User: The target is a nucleotidyltransferase domain-containing protein from Hyphomicrobiales, and the binder is a nanobody.

Target sequence: MSASKASTADLYAPPDDVAVNQAIEEYARAVREVYGPRVKGVYLFGSRARGDHTPASDADIAVVLDDGNWRNWTEIKRLTDIAYDLLVETGADVEAWPVRVSEWKDPACHQNPDLVRRMQRDQRPVGSQDG

Starting nanobody: QVQLQESGGGLVQAGGSLRLSCAASGRTEDLKMTAWFRQTPGKEREFVAAIRLRDDQTLYADSVKGRLTISRGNAKNTVSLQMNVLKPDDTAVYYCAARDRYSRRGDLYWGQGTQVTVSS

In silico complex, binder last:
């Protein structure tokens, strides 16, 4: 219990699944507000989508955007900025990945096809769908 | 604290190759991601590539897709950037950056930078 125990003063208890699920839904709404019709889908993937997560697991989110002249890091920063308020408010750690819709539809075109295939295998739509 | 040290920069002809290395020291057990950025004078630092240390998932800027490869290095706590088919537009100071699990994504540790110069 001693030195191997995490200090309760230094660690915050991770949010429960209800709180994380609420944060994920709010995240999806905020992403759709910021990006508008460019958003083609928002999907939870990874351990939380499969249900084999731990309380400390990240919430992995795929944000499928229309094709266009956008840069991966620019969108990661923007998606991270959206997630920051949720991290502060809830403790939920959302990790978002932008994916072009053409590469979502054909993972072999993506720079990391196995990642996209795992996203699709695990995927659970979150938030309101676009029209 | 985490310290990052880049190496491998230099002068190379267009079409040539370089391998950059980034060695992390200090409290490295909490690192989540290591990335490379580059900067030309008068411009903001530009993202090049990142690797997530949990599972080696990679992300590349479109401008370098297919030419640059980020990977774990041979030495412990080392990340490499293999740079092939270099173009004059790749000339820049290349910075290693890292994020730990307790930092906001905008709060990166930065190395000192290494100059890469690609001549025509």

What is the site like?

Expert: It spans a helix carrying Trp73, Ile76, Lys77, Thr80, Asp81 and Tyr84, strands carrying Asp60, Asp93, Glu95 and Trp97, and loops including Asp58 and Gln111. Numbering is sequential along each chain, without an antibody scheme. All structures and outcomes here are computed predictions, plausible but untested by experiment.

User: With the best design so far as the baseline, what do the nanobody substitutions D30G in CDR1 and R99I in CDR3 do?

Expert: This mutant is predicted to bind better and becomes the baseline. Position 99 trades a salt bridge with the target's Glu95 for packing against its Trp73, which the binder's Ala35 and Ala50 now also touch. Enclosing that ring in nonpolar groups may explain the gain. Position 30 has no steady contact either way, though its contribution cannot be excluded.

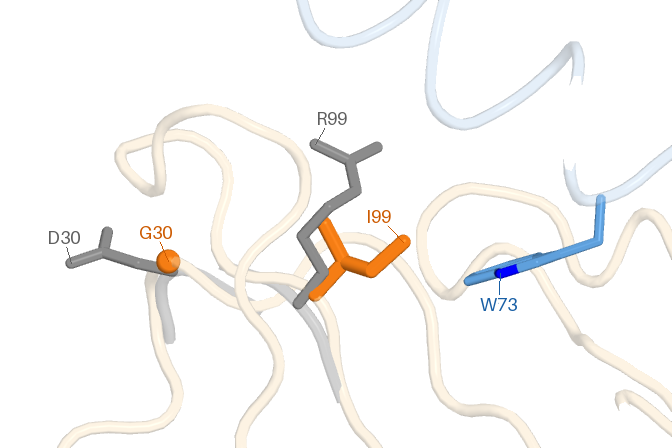
R99I and D30G with the target's Trp73, the old binder overlaid on the new pose; old side chains are gray, new ones orange and target residues blue. In every panel, a dashed line is a polar contact in that particular model; the text follows the consensus of the predictions, so the two can differ.

User: What about R54F in CDR2 with R104K in CDR3?

Expert: The pair is expected to reduce affinity sharply, leaving no reliable pose. In the baseline, Arg54 forms salt bridges with the target's Asp58, Asp60 and Glu95, while Arg104 rests against its Tyr84. Phenylalanine cannot pair with those acids, making it the likelier cause.

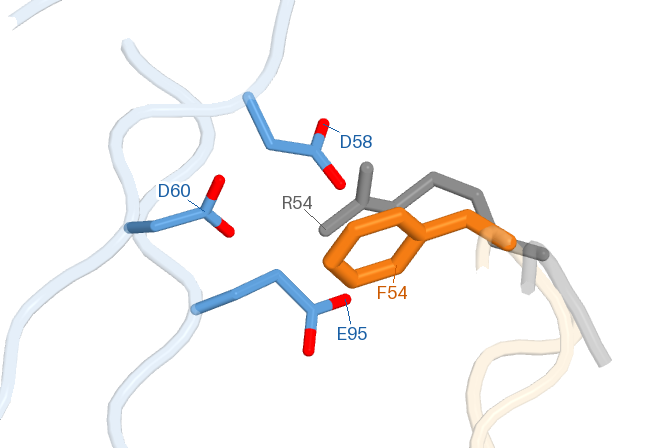
R54F with the target's Asp58, Asp60 and Glu95.

User: And Q57M in CDR2 with R104N?

Expert: Predicted binding is about the same, so the baseline stays. Like glutamine, Met57 lies against the target's Trp97 and Leu115. Asn104 only grazes the target's Tyr84, while neighboring Arg105 gains a salt bridge to its Asp85.

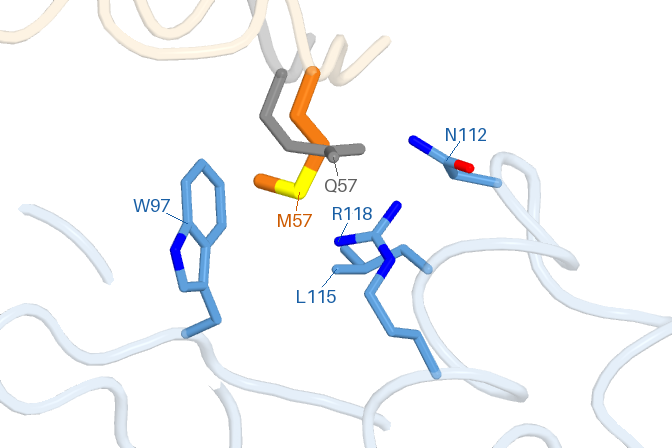
Q57M with the target's Trp97, Asn112, Leu115 and Arg118.

User: Suppose Q57M is paired with R54Y?

Expert: That mutant is predicted to bind worse. Met57 keeps the same partners, but Tyr54 loses arginine's salt bridges and merely brushes the target's Asp58 and Asp60. Since Q57M was tolerated earlier, the missing positive charge is the probable reason.

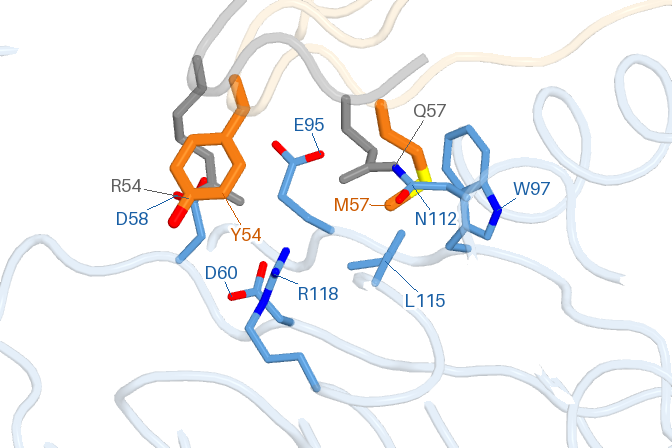
Q57M and R54Y with target residues including Asp58, Asp60, Glu95 and Trp97.

User: How do A50F in CDR2 and R105Q in CDR3 fare?

Expert: They leave expected affinity essentially unchanged and are not kept. Position 50 shifts from the target's Trp73 to its Ile76 and Trp97. Position 105 exchanges a backbone hydrogen bond to the target's Asp81 for packing on Thr80. These trades may roughly balance.

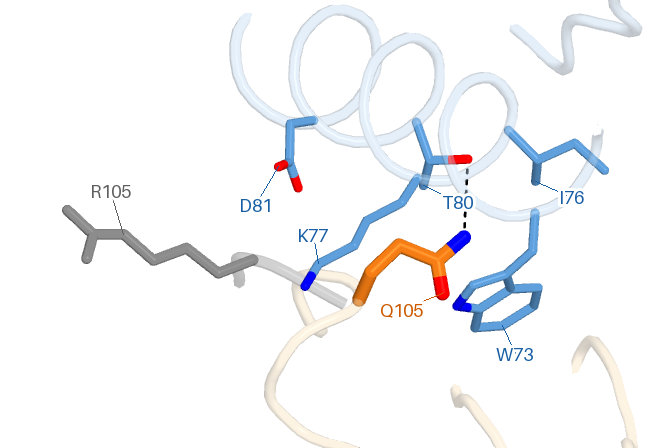
R105Q with the target's Thr80, Asp81 and nearby residues, the old binder overlaid on the new pose.

User: What of L59I in CDR2 with L108F in CDR3?

Expert: Together they are predicted to diminish binding. Ile59 still touches the target's Asn72 and Ile76 and adds Trp97; Phe108 keeps the target's Trp73 and adds Lys77. However, the binder's Arg54 loses its salt bridge to Glu95, so the new shapes may disturb the fit elsewhere.

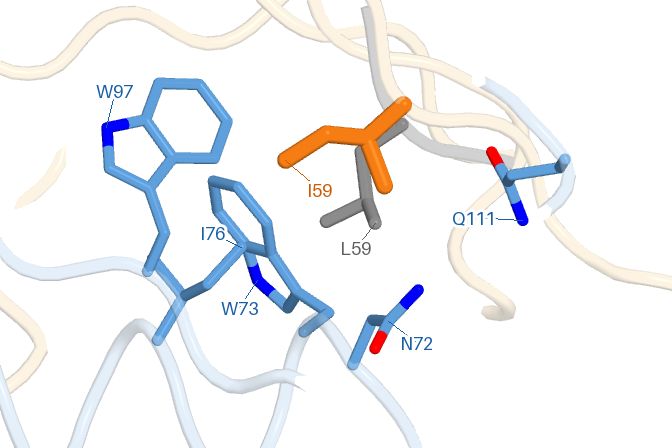
L59I with target residues including Asn72, Ile76 and Trp97.

User: And R101F with Y102D, both in CDR3?

Expert: No real change in binding is predicted, and the baseline stands. Phe101 gives up a salt bridge to the target's Asp93 and settles against its Leu87. Tyr102 used to touch that leucine, whereas Asp102 has no lasting contact, so one ring may substitute for the other.

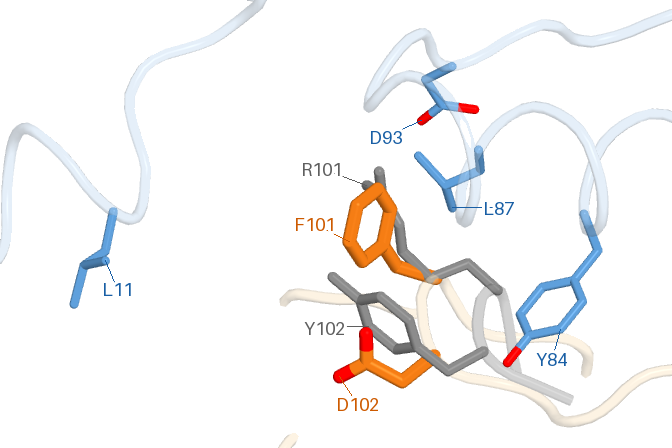
R101F and Y102D with the target's Leu11, Tyr84, Leu87 and Asp93.

User: What happens with K32H in CDR1 and L59A?

Expert: The mutant is predicted to bind far worse, with no dependable pose. In the baseline, Lys32 pairs with the target's Asp93 and touches Glu95, while Leu59 covers the target's Asn72 and Ile76. Histidine is mostly uncharged and alanine is much shorter than leucine, so either could be responsible.

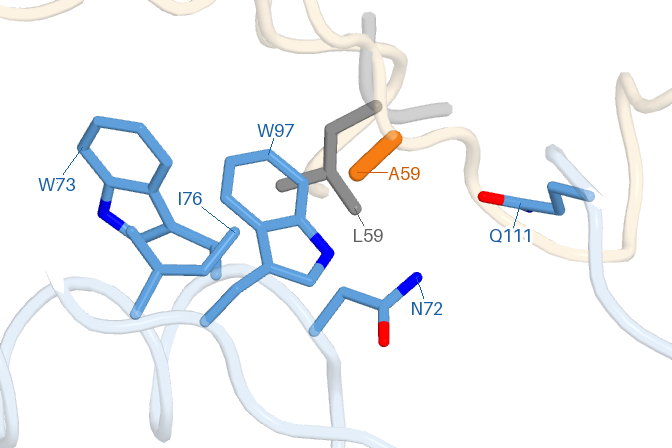
L59A with target residues including Asn72 and Ile76.

User: How about L59P with G106A in CDR3?

Expert: These are expected to reduce affinity greatly, again without a trustworthy pose. Proline restricts the backbone where Leu59 meets the target's Asn72 and Ile76. Alanine adds a methyl where Gly106 makes a backbone hydrogen bond to the target's Asp81. Either might distort its loop.

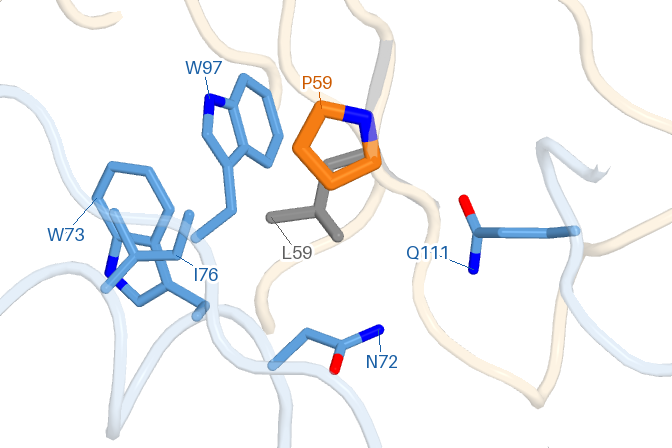
L59P with target residues including Asn72 and Ile76, the mutant overlaid on the earlier design's pose.

User: And A35V in CDR1 with L108V?

Expert: Worse binding is predicted. Both positions touch the target's Trp73 before and after, but the binder's Ala50 loses hold of it. The branched valines may fit less well around the ring, though the contacts do not settle this.

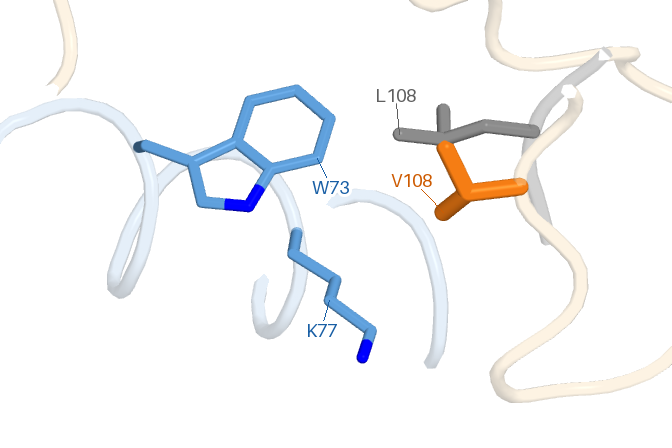
L108V with the target's Trp73 and Lys77.

User: What if R101F comes with G106D?

Expert: That combination is predicted to diminish binding. Phe101 loses the salt bridge to the target's Asp93 and makes only glancing contacts. Asp106 puts a negative charge beside the target's Asp81, where glycine made a backbone hydrogen bond. Repulsion is plausible, especially as R101F was tolerated alongside Y102D.

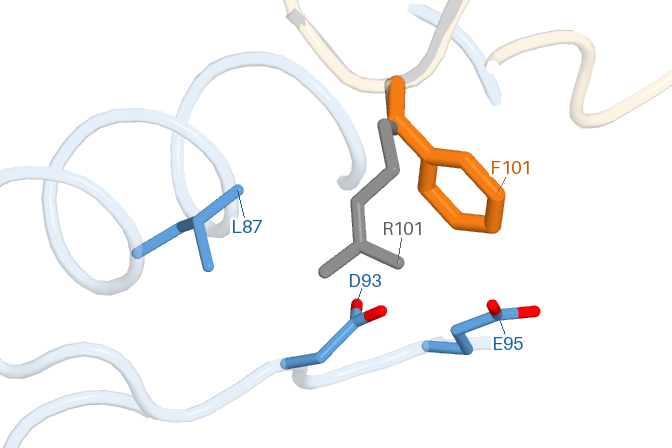
R101F with the target's Leu87, Asp93 and Glu95.

User: What about K32H with R52N in CDR2?

Expert: Expected affinity holds about level, so the baseline remains. His32 loses the target's Asp93 but still touches Glu95. Asn52 replaces salt bridges to the target's Asp60 and Glu95 with a hydrogen bond to Glu95, staying against Trp97. The binder's Arg54 switches from Asp60 to Asp93, perhaps compensating. This also casts suspicion on L59A in the earlier K32H mutant.

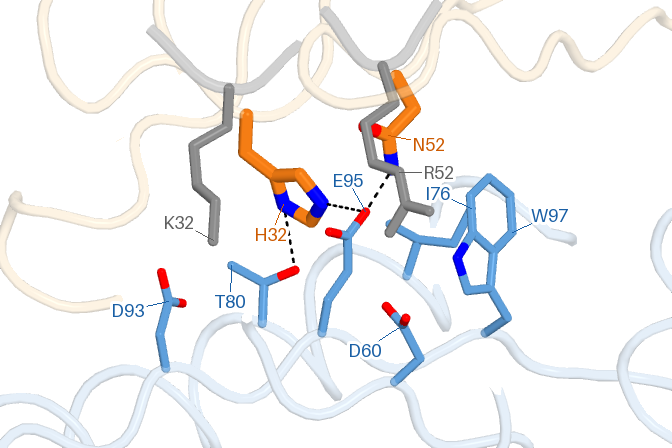
K32H and R52N with target residues including Asp60, Asp93, Glu95 and Trp97.

User: And Q57T with R104N?

Expert: This pair is expected to enhance affinity and is carried forward. Thr57 keeps the target's Trp97 but leaves Leu115, Asn104 only skims its Tyr84, and the binder's Arg105 gains a salt bridge to Asp85. The Q57M mutant also had R104N and stayed level, so threonine appears to make the difference, although its contacts do not show why.

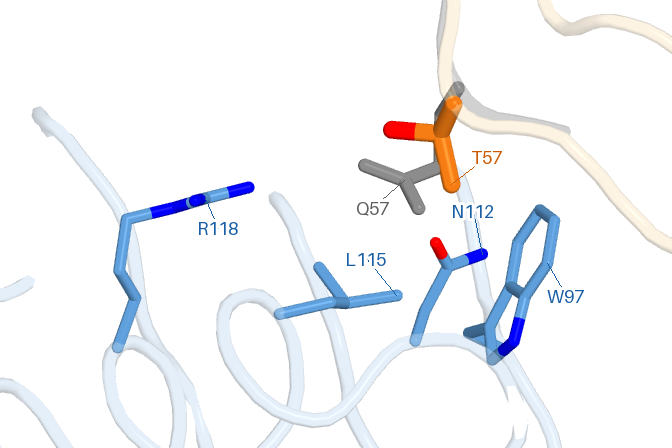
Q57T with the target's Trp97, Asn112, Leu115 and Arg118.

User: On that baseline, what do N104G and L108E do?

Expert: They are predicted to boost binding greatly, giving a new baseline. Leu108 simply packed against the target's Trp73 and Lys77; Glu108 hydrogen-bonds to the tryptophan and forms a salt bridge with the lysine. Position 104 remains marginal near the target's Tyr84, and the binder's Lys32 moves from Asp93 to a hydrogen bond with Thr80. The new charge pairing is the likeliest explanation, but glycine's flexibility may contribute.

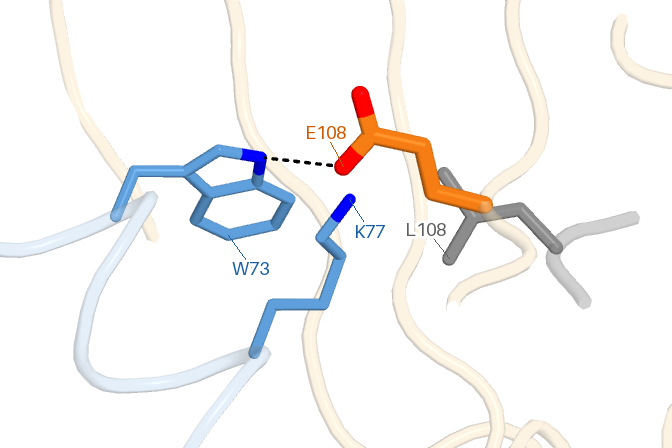
L108E with the target's Trp73 and Lys77.

User: How do K32R and M33F in CDR1 fare?

Expert: The mutant is predicted to bind worse. Arg32 trades the hydrogen bond to the target's Thr80 for salt bridges with Asp93 and Glu95 and a hydrogen bond to Val94's backbone. Phe33, like methionine, touches the target's Trp73, Ile76 and Trp97. But the binder's Phe47, Leu59 and Tyr60 all lose contacts with Gln111, suggesting that the added bulk shifts the nanobody.

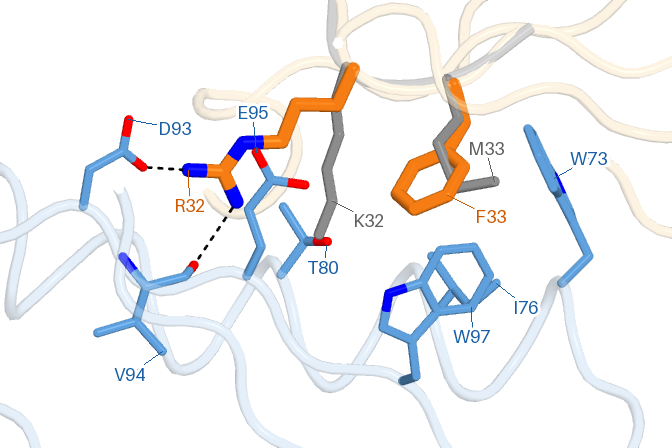
K32R and M33F with target residues including Trp73, Thr80, Asp93, Glu95 and Trp97.

User: And T57S with I99G?

Expert: A steep drop in affinity is expected, and no convincing pose emerges. Serine lacks a methyl where Thr57 now meets the target's Trp97 and Leu115. Glycine removes the side chain with which Ile99 touches the target's Trp73, Ile76, Lys77 and Thr80. That larger loss probably matters more, though neither is tried alone.

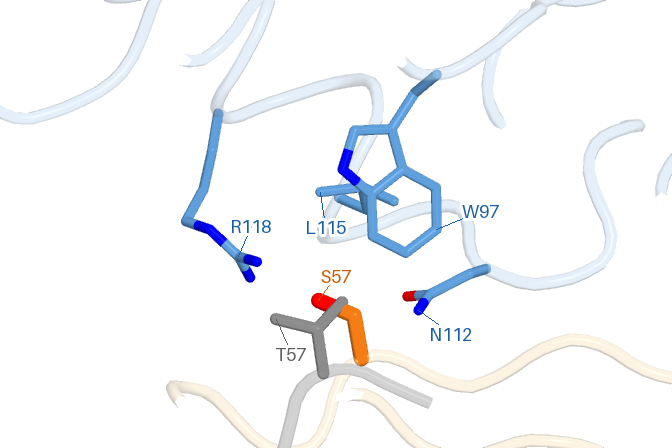
T57S with the target's Trp97, Asn112, Leu115 and Arg118.

User: Which design comes out best overall?

Expert: The one carrying D30G, Q57T, R99I, R104G and L108E, which is predicted to bind far better than the starting nanobody.

Final sequence: QVQLQESGGGLVQAGGSLRLSCAASGRTEGLKMTAWFRQTPGKEREFVAAIRLRDDTTLYADSVKGRLTISRGNAKNTVSLQMNVLKPDDTAVYYCAAIDRYSGRGDEYWGQGTQVTVSS

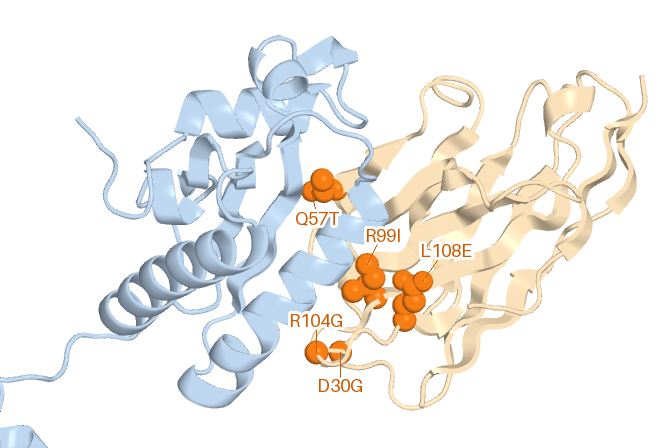
The whole final complex, with the target pale blue, the binder pale orange and side chains that differ from the start as orange spheres.

User: What does this target want from a binder?

Expert: The predictions favor nonpolar packing around the target's Trp73 and Ile76, supplied by the binder's Ile99, Met33, Ala35 and Phe37, with Glu108 as a polar partner for Trp73 and Lys77. The target's acidic patch of Asp58, Asp60, Asp93 and Glu95 suits positive side chains, particularly Arg54; the charges at binder positions 32, 52 and 101 appear more negotiable. Near the target's Trp97 and Gln111, the favored binder residues are Thr57 and Leu59, while position 104 needs no large side chain.

The predictions argue against aromatics at binder position 54, stripping the side chain from 99, replacing Leu59 or Gly106, and placing an acid beside the target's Asp81. These warnings are inferences from paired substitutions. Added contacts also need weighing against losses elsewhere, especially around the target's Gln111.